# Tuning a nanobody against a putative restriction endonuclease domain

The surface this nanobody covers runs from the target's N-terminal strand, across neighboring strands, to a loop and helix near its C-terminus. The target is a putative restriction endonuclease domain-containing protein from Nostocales. Every structure and every effect on binding described here is computed, not measured.

Target sequence: MARKHSLRSAKPITIPATGSEPEPDVAIVQPLRTIYRTRHPYPENVFLIIEYSNTSLNKDLDPKKKAYAVAGILEYWVVDLQNHVLKVFRNPVNGSYTDEVTLVDGEISPVSFPEIKISVKRLLT

Starting nanobody: QVQLQESGGGLVQAGGSLRLSCAASGSIFSIFDTGWYRQAPGKEREFVAAITYNGNTYYADSVKGRFTISRDNAKNTVYLQMNSLKPEDTAVYYCAVLLRGSLTPFYWGQGTQVTVSS

Co-folded model of the target and the binder:
Amino acid sequence: MARKHSLRSAKPITIPATGSEPEPDVAIVQPLRTIYRTRHPYPENVFLIIEYSNTSLNKDLDPKKKAYAVAGILEYWVVDLQNHVLKVFRNPVNGSYTDEVTLVDGEISPVSFPEIKISVKRLLT
Amino acid sequence: QVQLQESGGGLVQAGGSLRLSCAASGSIFSIFDTGWYRQAPGKEREFVAAITYNGNTYYADSVKGRFTISRDNAKNTVYLQMNSLKPEDTAVYYCAVLLRGSLTPFYWGQGTQVTVSS
Repeated sequence: MARKHSLRSAKPITIPATGSEPEPDVAIVQPLRTIYRTRHPYPENVFLIIEYSNTSLNKDLDPKKKAYAVAGILEYWVVDLQNHVLKVFRNPVNGSYTDEVTLVDGEISPVSFPEIKISVKRLLT
Repeated sequence: QVQLQESGGGLVQAGGSLRLSCAASGSIFSIFDTGWYRQAPGKEREFVAAITYNGNTYYADSVKGRFTISRDNAKNTVYLQMNSLKPEDTAVYYCAVLLRGSLTPFYWGQGTQVTVSS
């Protein structure tokens, strides 16, 4: 059974440009299992990062948002469980995400996986 | 990376019981929803049971009252206790992970065969 992706939970990715190895709650990456025995995924291997946040402070959002945009991570979601909003960041250009939307309901799919339909209300509850 | 391994399948007579296990390679069941699905020969894969990341459970009508899904987060394992088995329950059973809020599984195990004979 060929897989189109690998799922990682709280595992590092390597961002060479900043020399950092963040550990996102969820990362969906290219299915390069053998390679990941010798190194963590690089930004070009990453389809989607999801972070779940229970804090009223978005301090962790701003540093991670900048780091992921600088790295060229294609799609980044912040699930704000305190304020019950989904923040979606897409299209990194020159170190910033140029597509940014905040959702409270409706449906969303990752750009790389349009067949996966997610209810925003169910995600936030 | 996450891997899911089902076990506990086999041959059982009608009216019997089996317990399926789904062991994960990491601490994922408190973050994601988890489900059991099954596929009989020549049929589409169908929903059996689910447990949400925060512990709520759901069942298909055809198994309600006979099957119980449960979770042991310390062992990174989800279980499906199957009682009062019928020949109609014969299928390959798959453990699956769903992103929170998704109705569609995102990640599948390899499956385990359950065969119920009369």

Residues are numbered sequentially along each chain, not by an antibody scheme. Each candidate is made from the running best and compared with it.

## Candidate 1: F32R

The thing to know about F32R is that it greatly weakens the predicted interaction. The binder's F32, in CDR1, rests against target strand residues L7, S9 and V26, whereas the arginine variant cannot be placed reliably. A charge is probably a poor partner for this largely nonpolar patch. The starting design remains the running best.

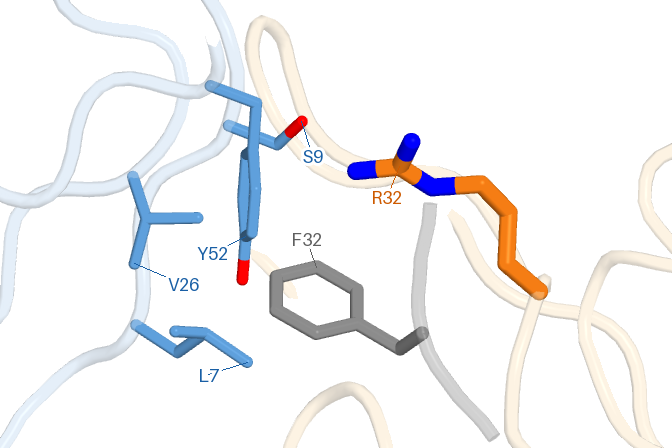
F32R on the earlier pose near target L7, S9, V26 and Y52, with the old side chain gray, the new one orange and target residues blue. Dashes in these pictures mark polar contacts in a single prediction; the discussion ignores those that don't recur across predictions.

## Candidate 2: I31T+Y107F

With I31T+Y107F, predicted binding rises above the running best. In CDR1, I31 only grazes target S9, V26 and Y52, while threonine forms a hydrogen bond to S9. In CDR3, F107 lies against target R3 and L7 just as the tyrosine does, and the binder's F106 gains contact with L7. The new hydrogen bond may help, but neither mutation is tested alone. Both are carried forward.

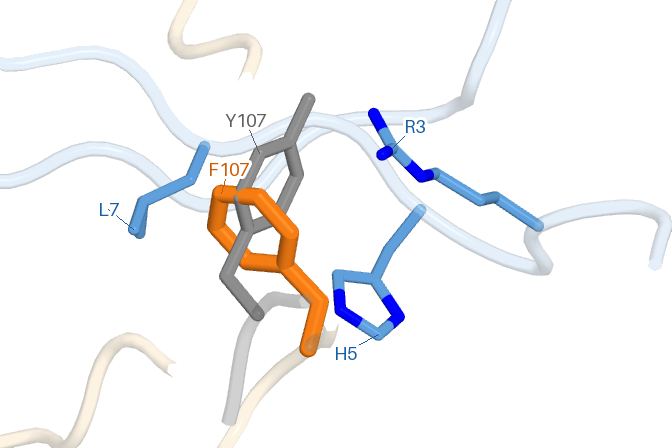
Y107F beside target R3, H5 and L7.

## Candidate 3: S27I

Following S27I, the binder is predicted to bind much more weakly. S27 in CDR1 makes only glancing contact with target S9, and the isoleucine variant has no dependable placement. So light a contact does not explain the loss, though a branched side chain might disturb the loop. Serine stays.

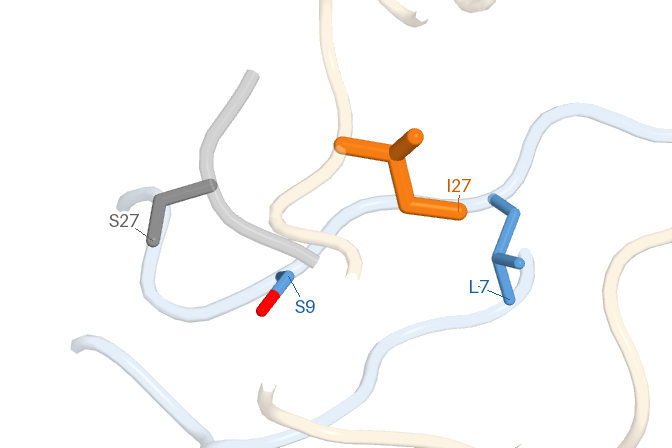
S27I on the earlier pose, near target L7 and S9.

## Candidate 4: S102L

S102L sharply weakens the modelled interaction. S102 in CDR3 hydrogen-bonds to the backbone of target K117, in the C-terminal loop. Leucine has no hydroxyl to make that bond and needs more room, either of which could explain why the variant has no well-defined binding position. It is discarded.

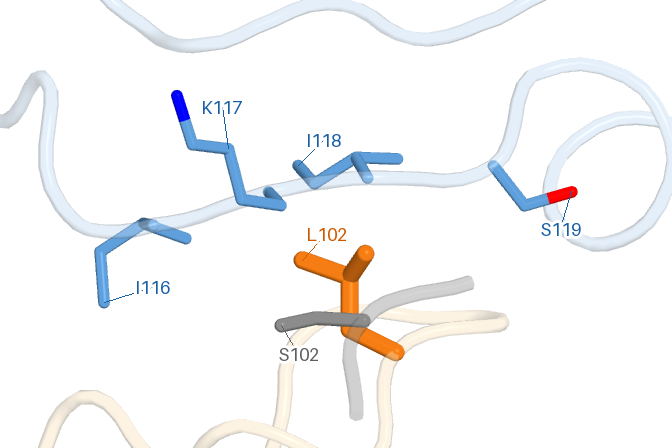
S102L on the earlier pose, beside target I116, K117, I118 and S119.

## Candidate 5: G55D

G55D puts predicted binding above the running best. Neither glycine nor aspartate at this CDR2 position keeps a steady contact with the target, and the binder's nearby Y53 loses its hydrogen bond to the backbone of target T125. The contacts do not account for the gain. G55D joins the running best.

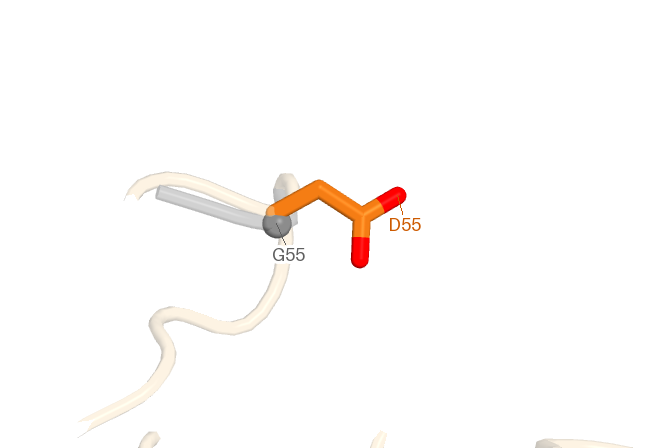
G55D, with no target residue close enough to be drawn.

## Candidate 6: S27I

Following S27I, now alongside D55, the binder is again expected to bind far more weakly. Serine still only brushes target S9, and isoleucine again leaves the arrangement of the complex uncertain. The mutation is dropped in this background too.

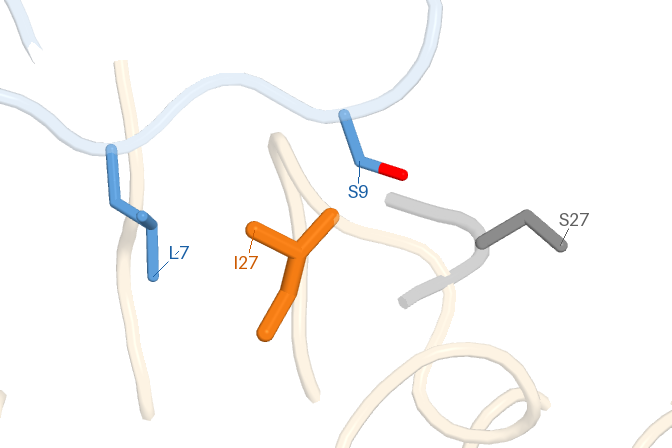
S27I laid onto the earlier pose beside target L7 and S9.

## Candidate 7: F32L

F32L greatly weakens the predicted interaction. The binder's F32 covers target L7 and V26, but the leucine variant cannot be positioned with confidence. Since leucine is nonpolar, charge cannot be the whole explanation for F32R. Together, the two results suggest a need for the ring's size or flat shape, and F32 is retained.

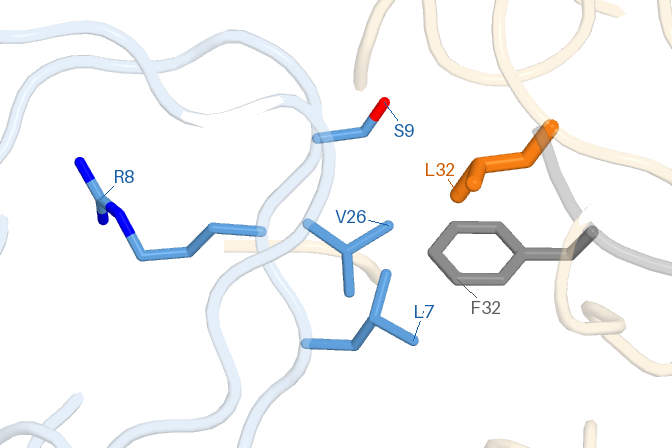
F32L near target L7, R8, S9 and V26.

## Candidate 8: G101S

With G101S, computed binding falls far below the running best. G101 in CDR3 makes a backbone-to-backbone hydrogen bond with target S119, and the serine variant finds no reliable placement. Serine has the same backbone groups, so the likely difficulty is crowding or the loss of a conformation that glycine adopts easily. Glycine stays.

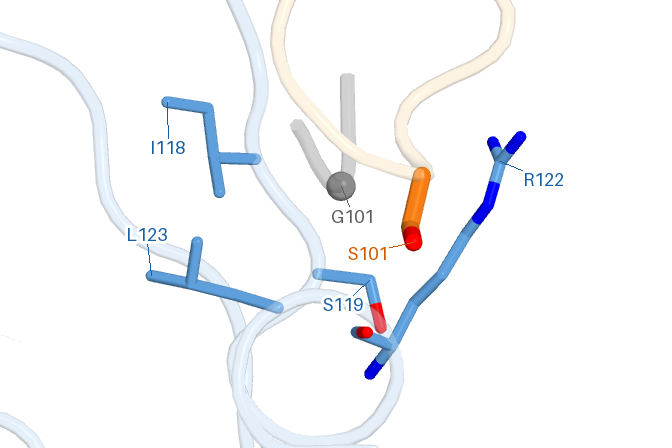
G101S on the earlier pose, near target I118, S119, R122 and L123.

## Candidate 9: F106G

Following F106G, the binder is predicted to bind much more weakly. F106 in CDR3 nestles among target H5, L7, I28, F113 and I116. Glycine offers only a backbone hydrogen bond to H5, which apparently cannot make up for leaving this hydrophobic pocket empty. The running best is unchanged.

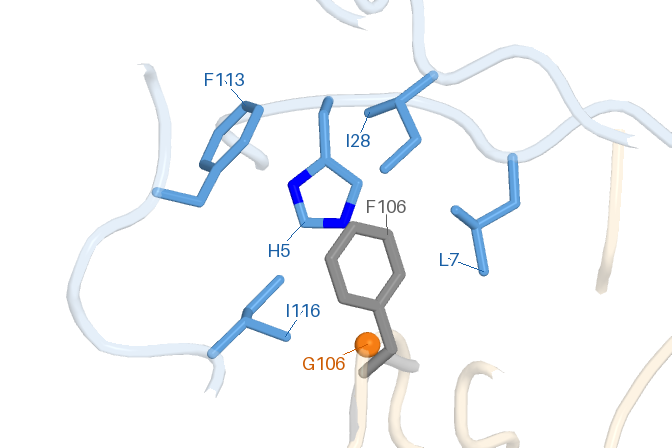
F106G among target H5, L7, I28, F113 and I116.

## Candidate 10: F106Q

The thing to know about F106Q is that it weakens the predicted interaction. Glutamine hydrogen-bonds to target H5 and touches I116, but gives up the ring's contacts with L7, I28 and F113. The binder's T104 also loses target I116. New hydrogen bonds run from binder Q1 to the backbone of target L7, and from binder Y53 and N54 to that of T125. These polar gains seem a poor exchange for nonpolar burial, and the mutation is set aside.

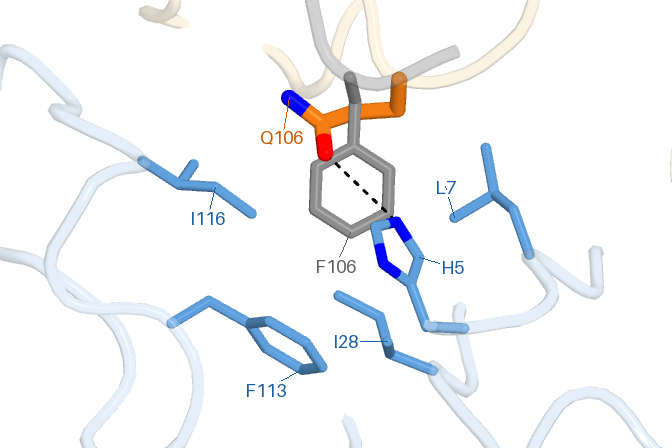
F106Q with target H5, L7, I28, F113 and I116.

## Candidate 11: R100K

R100K takes predicted binding far below the running best. R100 in CDR3 lies against Y52 on a target strand, while the lysine variant has no trustworthy placement. Both residues are positive, so arginine's reach or its flat guanidinium group, which suits an aromatic neighbor, may be what matters. Arginine is kept.

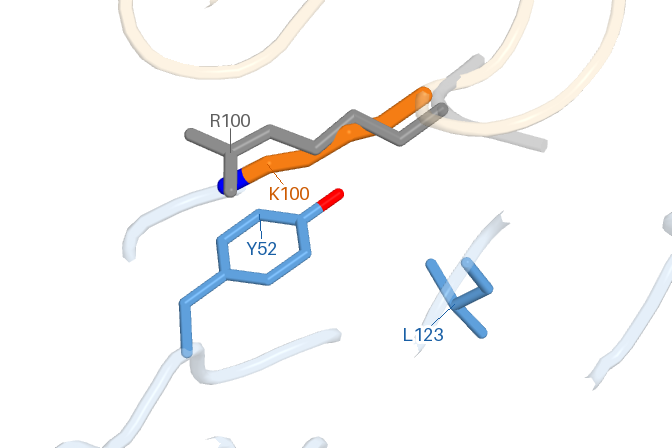
R100K on the earlier pose, near target Y52 and L123.

## Candidate 12: Y53D

Following Y53D, the binder is expected to bind far more weakly. Y53 in CDR2 now only skims target T125, yet aspartate leaves the binder's position unresolved. That contact explains little, although a second negative charge near the binder's D55 could be unfavorable. Tyrosine remains.

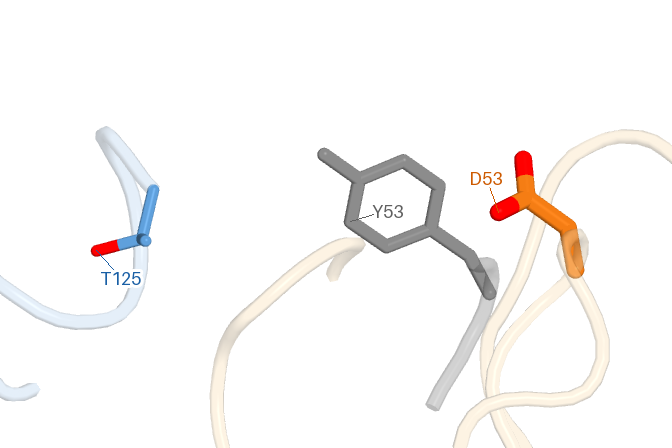
Y53D near target T125.

## Candidate 13: F106L

F106L strengthens the predicted interaction. Leucine keeps the ring's contacts with target H5, L7 and I28, gives up F113 and I116, and adds a hydrogen bond from its backbone to H5. Elsewhere, binder V97 meets target L7 and binder S102 meets I118, while binder Q1 loses its packing against S6.

Set beside glycine and glutamine, leucine suggests that the pocket needs hydrophobic bulk but not an aromatic ring. Its smaller size may let CDR3 settle more closely. F106L enters the running best.

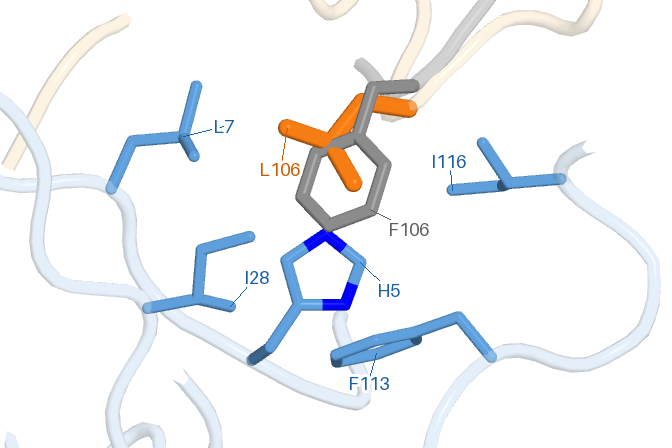
F106L among target H5, L7, I28, F113 and I116.

## Candidate 14: G101E

With G101E, modelled binding drops far below the running best. The backbone hydrogen bond to target S119 disappears, and glutamate only grazes R122, L123 and T125. Binder S102 loses target K117 and I118, and binder L99 exchanges I28 for L123. Binder V2 gains packing and a backbone hydrogen bond with target L7. As with serine, adding a side chain here seems to dislodge CDR3, so glycine is retained.

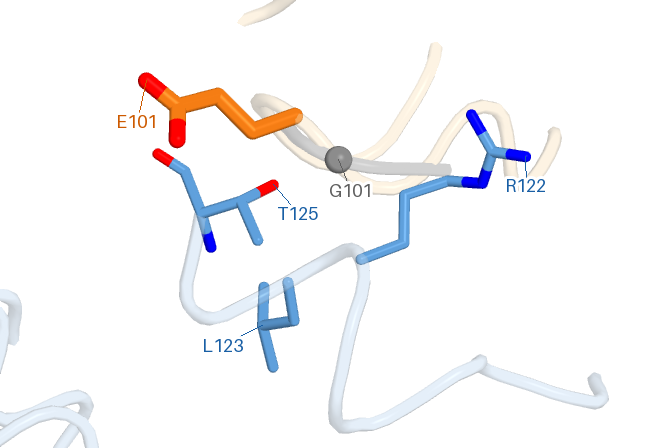
G101E near target R122, L123 and T125, with the old binder laid onto the new pose.

## Candidate 15: L99G

Following L99G, the binder is predicted to bind much more weakly. L99 in CDR3 bridges target I28 on a strand and I118 in the C-terminal loop, and the glycine variant cannot be placed reliably. The mutation probably both removes a hydrophobic anchor and loosens CDR3. Leucine stays.

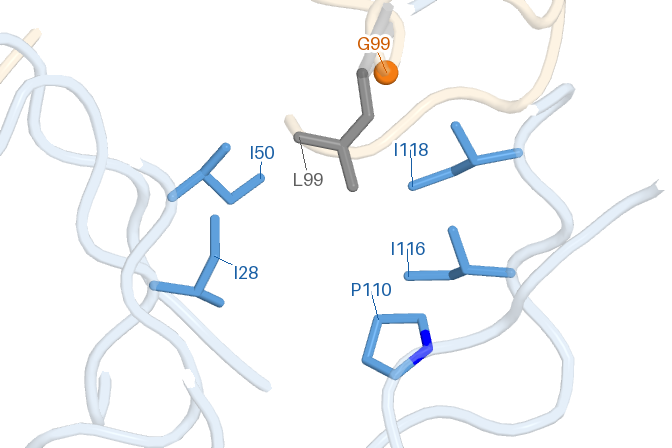
L99G near target I28, I50, P110, I116 and I118.

## Candidate 16: T104G

The thing to know about T104G is that it weakens the computed interaction. T104 in CDR3 leans on target I116, whereas glycine merely brushes K117 and I118. Binder G101 and S102 lose their hydrogen bonds to target S119 and K117, and binder L99 loses I28. Binder Q1 and V2 gain contacts with target S6 and L7, including a backbone hydrogen bond. Threonine appears to brace CDR3 against the target's loop, and it is kept.

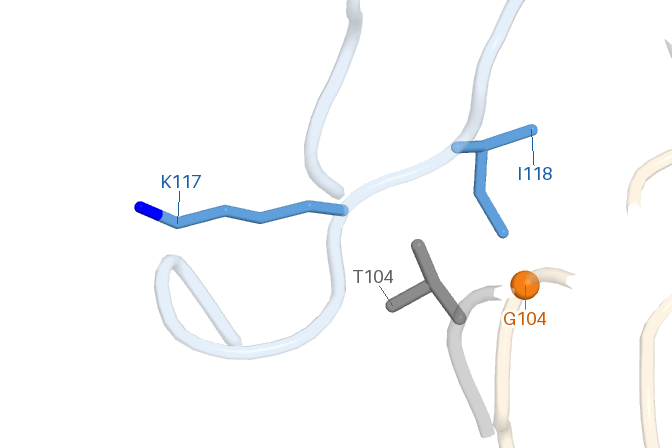
T104G near target K117 and I118, with the old binder laid onto the new pose.

## Candidate 17: Y58L

Y58L leaves predicted binding about level with the running best. Y58 in CDR2 just reaches R122 in the target's C-terminal helix, and leucine makes no lasting contact. This peripheral ring seems to contribute little. The running best keeps Y58.

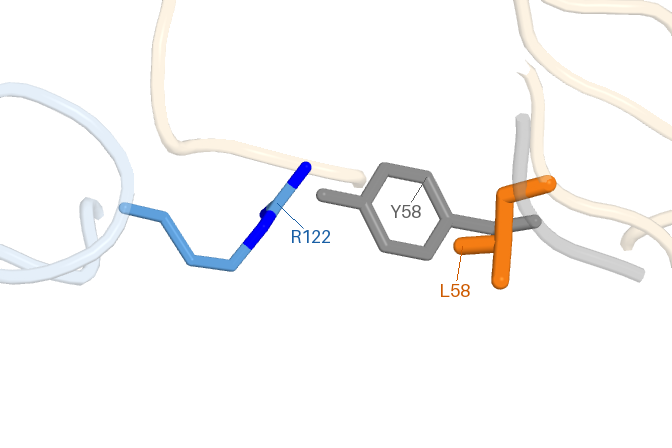
Y58L near target R122.

## The final design: I31T+G55D+F106L+Y107F

Candidate 13 is the best overall. It is predicted to bind far better than the starting nanobody, and its interface is modelled with confidence.

Final nanobody: QVQLQESGGGLVQAGGSLRLSCAASGSIFSTFDTGWYRQAPGKEREFVAAITYNDNTYYADSVKGRFTISRDNAKNTVYLQMNSLKPEDTAVYYCAVLLRGSLTPLFWGQGTQVTVSS

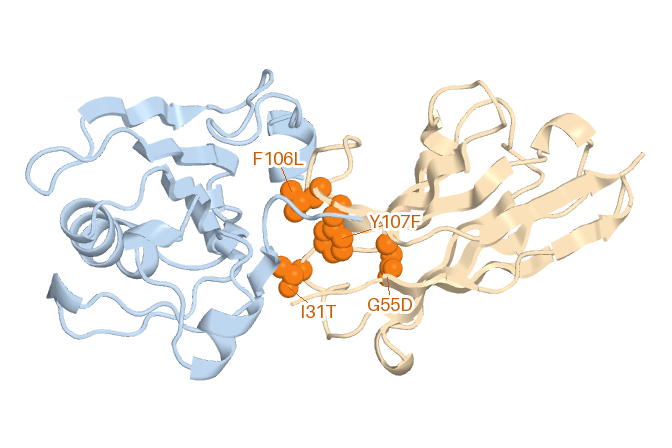
The final complex, with the target pale blue, the binder pale orange and side chains that differ from the start as orange spheres.

## What this target wants from a binder

The predictions favor hydrophobic coverage of the target's strands and C-terminal loop, supplied mostly by CDR3. Binder L106 does best of the residues tried beside target H5, L7 and I28, while binder L99 spans I28 and I118. Target L7 also meets binder V97, F107 and F32, the last apparently needing its ring.

Along the target's loop, the predictions favor small residues with specific roles: binder G101 for backbone pairing with S119, S102 for a hydrogen bond to K117, and T104 against I116. Binder position 100 prefers arginine to lysine against target Y52. Binder T31, which hydrogen-bonds to target S9, is favored as a pair with F107, and D55 is favored for reasons the contacts do not reveal.

The predictions argue against emptying binder positions 99, 104 or 106, making 106 polar, enlarging 101 or 102, and putting arginine or leucine at 32. Light contact is no guarantee of freedom either: Y58L is tolerated, but S27I and Y53D both carry a large predicted cost.